# Mutating a nanobody against a C2 domain-containing protein

## The starting design

The starting design was a nanobody (VHH) set against the strands and both chain ends of a C2 domain-containing protein from Petrosaviidae.

Target sequence, possibly one domain of the protein: MDGLVGLLKVRVVRGYNLAYRDARGSDPYVVLRLGKQKLKTSVKKRSVNPIWHEELTLSITNPNVPIKLEVFDKDTFSRDDPMGDAEIEVEPLMEVLNMDPENMRNGTVIRSIRPSNRNCLADESQLCWKNGRFIQDVILRLKNVESGEIQLQLQWVQIPGSKK

Starting nanobody: EVQVVESGGGLVQPGGSLRLSCAASGFTFNSDAILMGWYRQAPGNQHERVAIILANGIKLYPDSVKGRFTISRDNAKNTGYLQMNSLKSEDTAVYYCATLYETTGGKTEVYWGQGTQVTVSS

Predicted complex (target, then binder):
């Protein structure tokens, strides 16, 4: 099956205090890259605190390869300006592969990951079993830019293995 | 009630072809399914995934069937298909349609058909 491990639904919720690229703000959009996969949000005009609530779904074949997240300012007449970047770690979600959801209480915290110099987290991120879903809430600090954070929600979607 | 029902299995000689169908009811492939797939199980073996089609139309196959099997769906008929060409004795199995369905509230559920037998022999 071409090494498919599962699907990752990335909900791009919003940005906070994104960098200005114009005196009146920026026209930001988010790009996710993983291997040959490239997915984008819509452009939010004239905002440094954009709200997207847009869901982008990636196929995961190697969970040790992080997803590249990039933010750009849309420019009609030239190349879009970068507004920072970050990485989304997939590996922490792999703990769910050996879990039986039928034995889990709603709201169980599976893993908590703290910000460090080795990740892009701006705040503590928890992987939970909530309402029948494996959900991880993430806030990323953007690098290579003067300011900005991106709020995401990740949902792991298991590929069916066998009939029970 | 959500269900999927397979049909189109049978006996075929090596090198032959069959087309399996997966008729859906109680949901629509176009709007409700995250993916649809074909699985097979020979006696004494575990299930093997042989084709997956994602909601966005991406199709995935293992090396054992790549180039011989093609998954598709017809949204107007709410039916998925598996075209199996150049069949080999090793393809003999019960074939199952499965769909991963997103319910209200974002939970996922898996629905399996009862299976259809494919037998490849001289």
């Amino acid at each position: 099956m071409d090494g498919l491990v599962g699907l990752l639904k990335v909900r791009v919720v919003r940005g906070y205090n994104l960098a200005y690229r114009d005196a009146r703000g920026s026209d930001p959009y988010v790009v996710l890259r993983l291997g040959k996969q490239k997915l984008k949000t819509s452009v939010k005009k004239r905002s440094v605190n954009p709200i997207w609530h847009e869901e982008l779904t990636l196929s995961i074949t190697n969970p040790n390869v992080p997803i590249k997240l990039e933010v750009f300012d849309k420019d009609t007449f030239s190349r879009d300006d970068p507004m920072g970047d970050a990485e989304i770690e997939v590996e922490p979600l792999m703990e769910v592969l050996n879990m039986d959801p039928e034995n889990m209480r709603n709201g169980t915290v599976i893993r908590s990951i703290r910000p460090s110099n080795r990740n892009c987290l701006a705040d503590e991120s928890q992987l939970c079993w909530k309402n029948g879903r494996f959900i991880q809430d993430v806030i990323l600090r953007l690098k290579n830019v003067e300011s900005g954070e991106i709020q995401l929600q990740l949902q792991w979607v298991q590929i069916p293995g066998s009939k029970k | 009630e959500v269900q999927v029902v397979e049909s189109g299995g049978g006996l075929v000689q090596p090198g032959g072809s069959l087309r399996l169908s997966c008729a859906a009811s109680g949901f629509t492939f176009n709007s409700d399914a995250i993916l649809m797939g074909w699985y097979r199980q020979a006696p004494g073996n575990q299930h093997e995934r042989v084709a997956i089609i994602l909601a966005n139309g991406i199709k995935l196959y293992p090396d054992s069937v790549k180039g011989r099997f093609t998954i598709s769906r017809d949204n107007a008929k709410n039916t998925g298909y598996l075209q199996m060409n150049s069949l080999k004795s090793e393809d003999t199995a019960v074939y199952y349609c499965a769909t991963l369905y997103e319910t209200t509230g974002g939970k996922t559920e898996v629905y399996w058909g009862q299976g259809t037998q494919v037998t490849v022999s001289s």

All structures and binding changes were computed predictions, never laboratory measurements. Numbering is sequential along each chain and follows no antibody scheme.

The binder gathered around the target's C-terminal tail. Binder L35 and R49 met target I159, while binder Y39, L100, V110 and W112 surrounded target P160. CDR2 lay against target L4 and L7, and CDR3 reached target K9 and Q155. Every mutation was made in the binder, on the running best, which began as this design.

## Trial 1: G105D, V110D

In CDR3, G105 grazed target R133 and V110 rested on target P160. Given both mutations, the binder was expected to bind worse. D105 brushed target N131 and D110 stayed on the proline, where a charge against a nonpolar ring may have been costly.

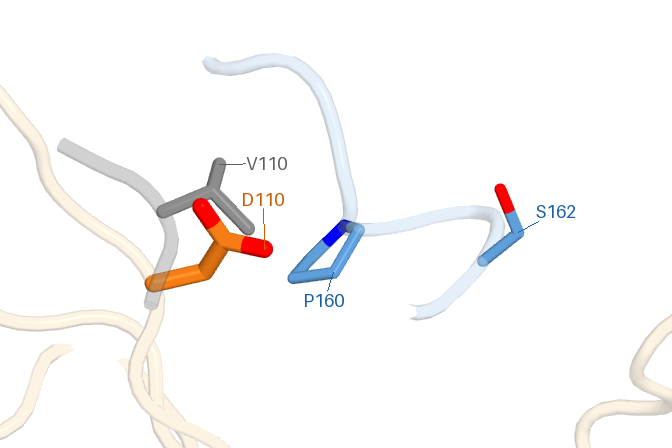
V110D beside target P160 and S162, with the old side chain gray, the new one orange and target residues blue. Dashes in these pictures mark polar contacts in a single prediction; a bond that most other predictions lack is treated as absent in the text.

## Trial 2: I52L, L54Y, E102Y

In CDR2, I52 skimmed target I159 and L54 met target L7; in CDR3, E102 formed a salt bridge with target K9. The model indicated a much weaker interface. It found no reliable placement, so contacts could not explain the loss.

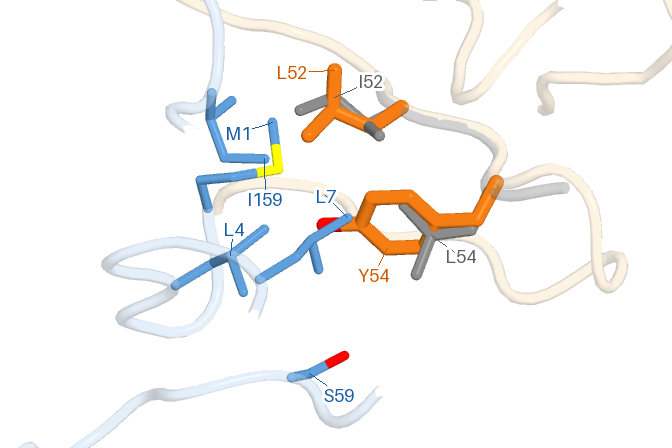
L54Y and I52L laid onto the earlier pose, near target L4, L7 and I159.

## Trial 3: L35I, Y61D, L100F

L35 in CDR1 contacted target I159, Y61 in CDR2 grazed target D2, and L100 in CDR3 met target P160. The variant behaved as a compromised binder in the prediction. The pose shifted: I35 touched target L7 and I159, F100 moved to I159, and binder Y39 and R49 lost packing against the tail. Reshaping this nonpolar surface may have unseated the tail.

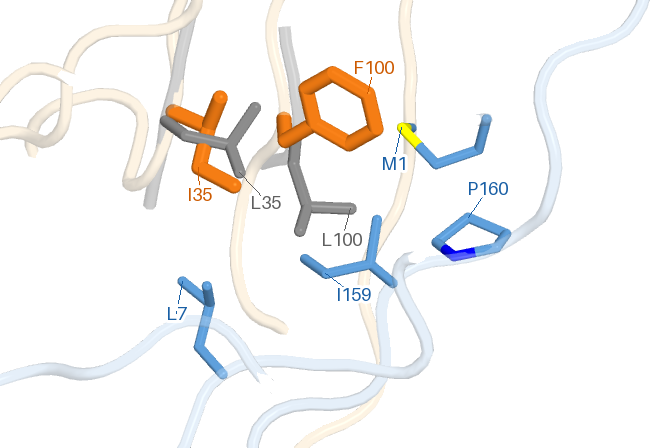
L100F and L35I near target L7, I159 and P160, with the old binder laid onto the new pose.

## Trial 4: G105W, G106W

G105 lay at the edge of target R133, and the G106 backbone hydrogen-bonded to target Q155. With two tryptophans, binding was predicted to worsen. W105 reached target R11 and W106 met target N131 and I135, but the Q155 bond disappeared. The loop may have needed glycine's flexibility more than extra contact.

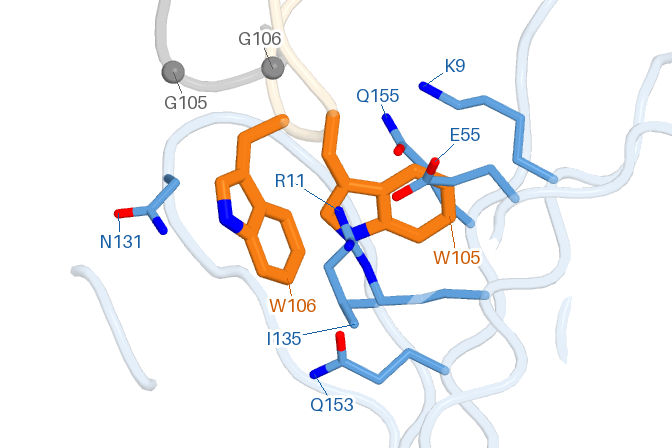
G106W and G105W among target R11, N131, I135 and Q155.

## Trial 5: L35E, L54Y, V110E

L35, L54 and V110 covered target I159, L7 and P160, respectively. The modelled interface weakened sharply, and no dependable pose emerged. Two carboxylates facing a nonpolar stretch were plausibly unfavorable, though their effect could not be separated from the tyrosine's.

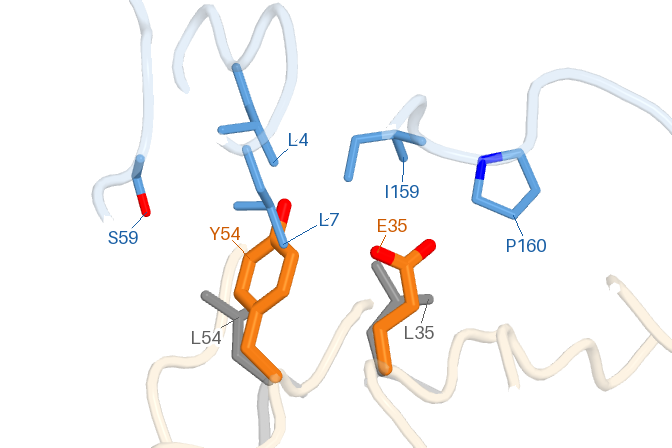
L35E and L54Y laid onto the earlier pose, near target L7, I159 and P160.

## Trial 6: L35A, L54Y

L35 sat against target I159, and L54 against target L7. The variant was computed to be a severely compromised binder, with no trustworthy placement. All three variants carrying L54Y had fared this way, suggesting that tyrosine fitted poorly there, although none tested it alone.

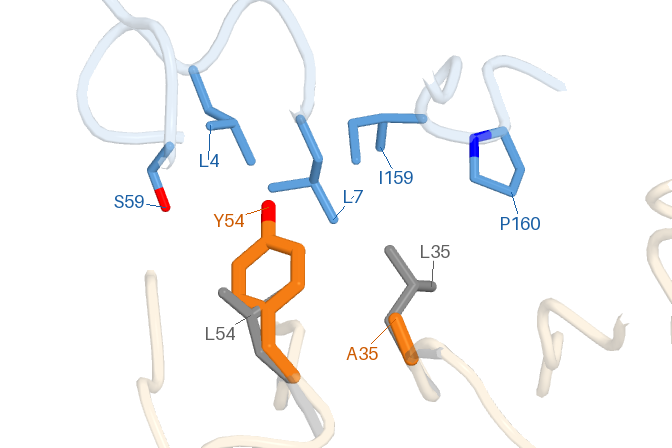
L54Y and L35A laid onto the earlier pose, near target L7, S59 and I159.

## Trial 7: I34E, L35Y, L60A

I34 in CDR1 lightly touched target L7 and V157, L35 met target I159, and L60 in CDR2 met target L4. Given these mutations, the binder was expected to bind less well. E34 gained a salt bridge with target K9, Y35 spanned target I159 and P160, and A60 touched target M1 instead of L4. The new charge pair perhaps could not repay the lost leucine packing.

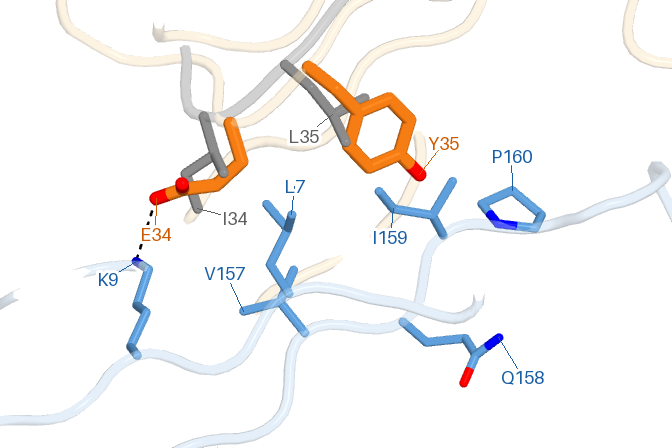
L35Y and I34E beside target K9, I159 and P160.

## Trial 8: L60T, E102M, G106L

L60 contacted target L4, E102 paired with target K9, and G106 bonded to target Q155. The model reported a weaker interface. T60 hydrogen-bonded to target D2, M102 lay against K9, and the L106 backbone bonded to target R133. Each position had traded away its original interaction, leaving the cause unresolved.

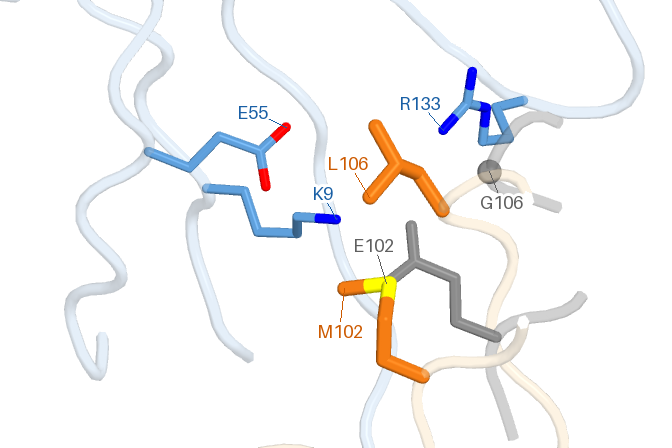
G106L and E102M near target K9, E55 and R133.

## Trial 9: I34Y, L100F

I34 skimmed target L7 and V157, while L100 rested on target P160. The variant came out as a poorer predicted binder. Y34 met target V157 and F100 covered target I159 and P160, but the pose moved and binder G113 lost its backbone bond to target K163. The larger rings may have displaced neighboring contacts.

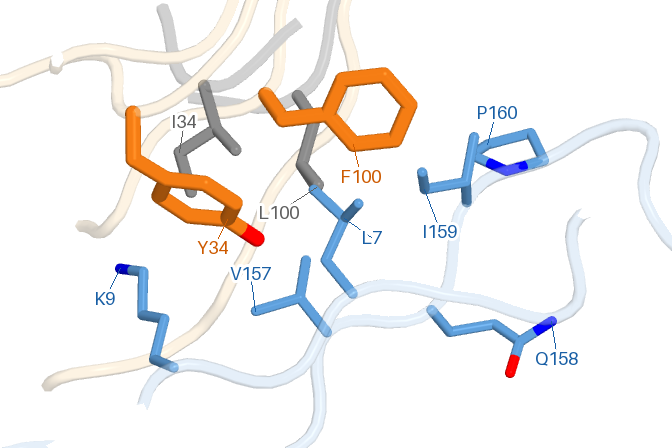
L100F and I34Y beside target V157, I159 and P160.

## Trial 10: I52E, L60H, G106R

I52 grazed target I159, L60 met target L4, and G106 bonded to target Q155. With these mutations, binding was predicted to be far worse, and the pose was too uncertain to read. An acid near nonpolar residues, or an arginine near target R133, could have contributed.

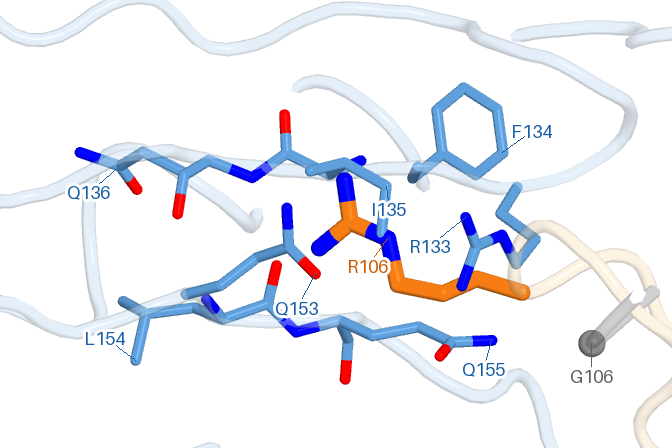
G106R laid onto the earlier pose, near target R133, I135 and Q155.

## Trial 11: E102A, K107H

E102 held the salt bridge to target K9, and K107 in CDR3 leaned on target G132. According to the model, the interface weakened. A102 scarcely reached K9, and H107 settled against target R133. Losing a polar partner for the target lysine may have mattered. The starting design remained the running best.

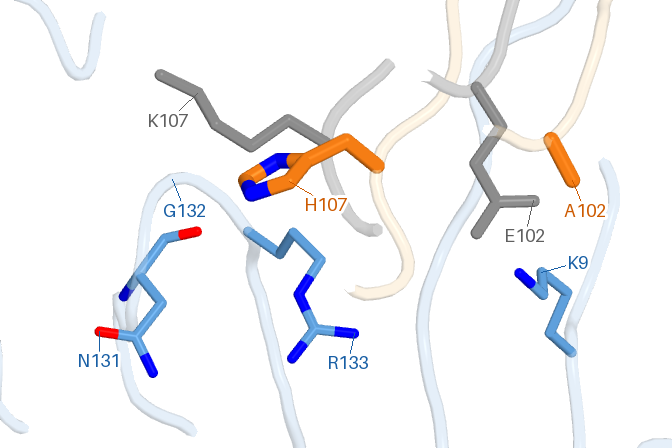
K107H and E102A near target K9, G132 and R133.

## Trial 12: L60H, E102T

L60 lay on target L4, and E102 paired with target K9. The variant behaved as an improved binder in the prediction and became the running best, carrying both mutations forward. H60 contacted target M1, L4 and S59 and hydrogen-bonded to target D2 and S59, while T102 only brushed K9.

The salt bridge was therefore dispensable here. Histidine's wider reach over a partly polar patch probably helped, but neither mutation was isolated, and L60H had not rescued trial 10.

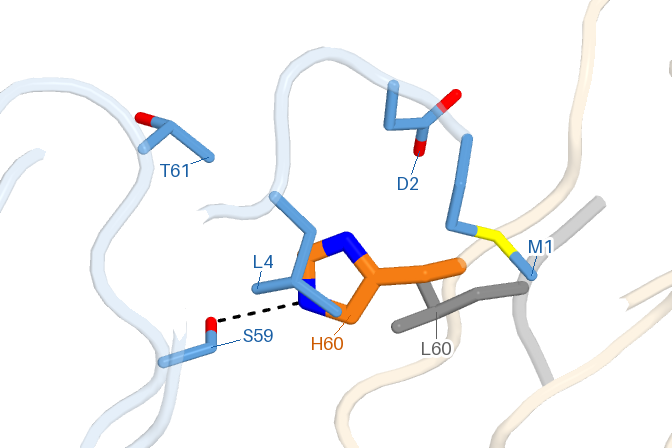
L60H among target M1, D2, L4, S59 and T61.

## Trial 13: I34F, N56Y, G106V

I34 loosely bordered target L7, K9, T57 and V157. N56 in CDR2 touched target L39 and bonded to the backbone of target T57, and G106 bonded to target Q155. Given the three mutations, the binder was expected to bind worse. F34 pressed on K9 and T57, and Y56 kept L39, but both hydrogen bonds vanished, which may have outweighed the added packing.

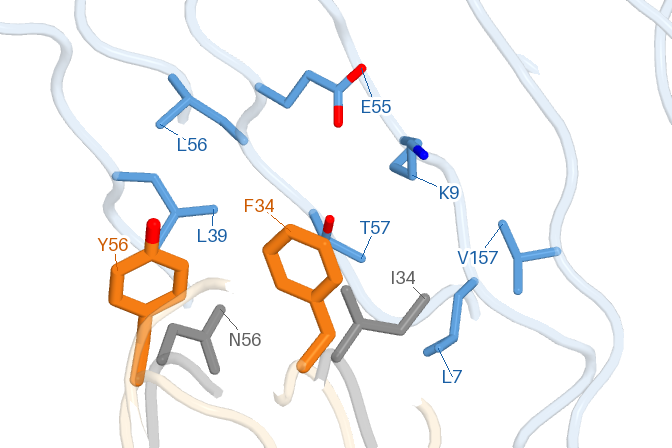
N56Y and I34F near target K9, L39 and T57.

## Trial 14: L100F, G105A, K107N

L100 met target P160, the G105 backbone now bonded to target R133, and K107 skirted target N131 to R133. The model pointed to a weaker interface. F100 covered target I159 and P160, and N107 bonded to R133 while A105 no longer did. L100F had again accompanied a loss, hinting that the ring was too bulky, though it was never tried alone.

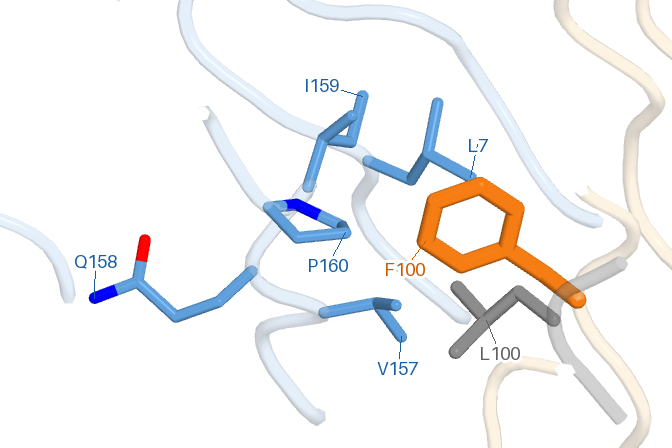
L100F beside target V157, I159 and P160.

## Trial 15: G106N, T108R, V110L

In CDR3, G106 bonded to target Q155, T108 grazed target V157, and V110 met target P160. The variant was predicted to be a heavily compromised binder. The N106 backbone switched to target R133, L110 stayed on P160, and binder L35 lost target L7 and I159. R108 bonded to Q155 and the backbone of target W156 but sat close to target K9 and R133, so repulsion among positive charges likely contributed.

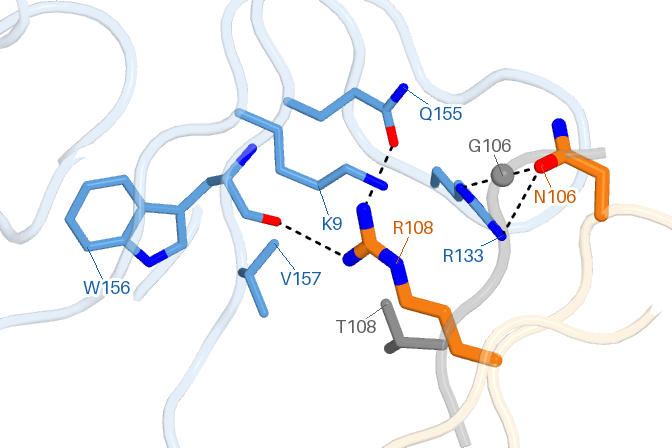
T108R and G106N near target K9, R133, Q155 and W156.

## Trial 16: I34L, H60F, Y61F

I34 made only glancing contacts, including target L7. H60 engaged target M1, D2, L4 and S59, and the Y61 backbone bonded to D2. With these mutations, the binder was expected to bind better, and all three entered the running best.

L34 settled on target L7, F60 covered target D2, L4, S59 and T61, and F61 merely brushed D2. Binder R49 exchanged its bond to the target P160 backbone for a salt bridge with D2 and a bond to the L4 backbone. Closer packing and this new pairing may together have repaid the lost hydrogen bonds.

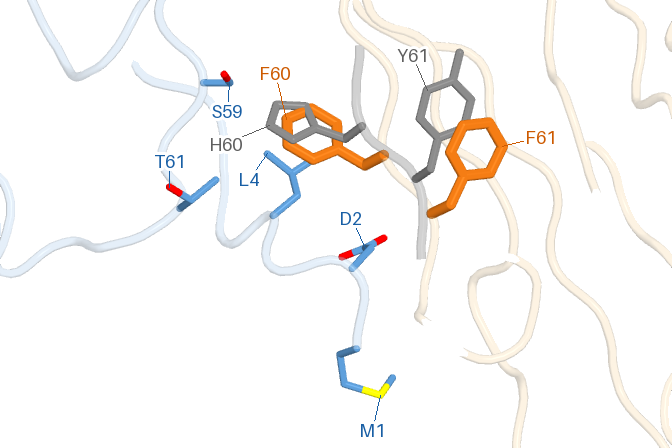
H60F and Y61F near target D2, L4, S59 and T61.

## Trial 17: A33P, I58T, F60L

A33 in CDR1 and I58 in CDR2 had no persistent target contact, whereas F60 spanned target D2, L4, S59 and T61. The modelled interface became far weaker. P33 and T58 made no lasting contact either, and L60 kept only L4. Binder L34 lost target L7, and binder R49 lost its bond to L4. Removing the ring was a plausible cause, though proline could also have distorted CDR1.

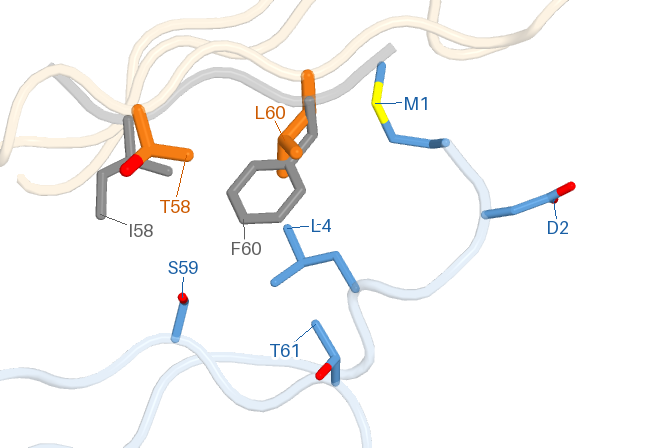
F60L and I58T near target D2, L4, S59 and T61.

## The final design

The overall best came from trial 16 and carried I34L, L60F, Y61F and E102T. It was predicted to bind far better than the start, with a confidently modelled interface in which binder T102 hydrogen-bonded to target K9.

Final nanobody: EVQVVESGGGLVQPGGSLRLSCAASGFTFNSDALLMGWYRQAPGNQHERVAIILANGIKFFPDSVKGRFTISRDNAKNTGYLQMNSLKSEDTAVYYCATLYTTTGGKTEVYWGQGTQVTVSS

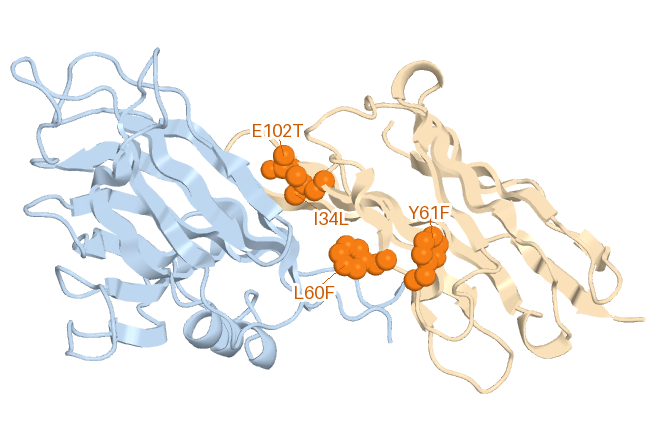
The final complex, with the target pale blue, the binder pale orange and side chains that differ from the start as orange spheres.

## What this target wants

The predictions favored a nonpolar cradle for target V157, I159 and P160, built from binder L35, L100 and V110 with the framework aromatics Y39 and W112. They also favored leucines at binder positions 34 and 54 against target L7, a ring at binder position 60 across target L4 and S59, and binder R49 beside target D2. In CDR3, a small polar threonine sufficed opposite target K9, and only glycine at 106 kept that position's backbone bond to target Q155.

The predictions disfavored variants with acids facing the tail's nonpolar stretch, added positive charge near target K9 and R133, aromatic rings at binder positions 34, 54 or 100, or replacements for binder G105 and G106. Because mutations always came in groups, each of these preferences remained an inference.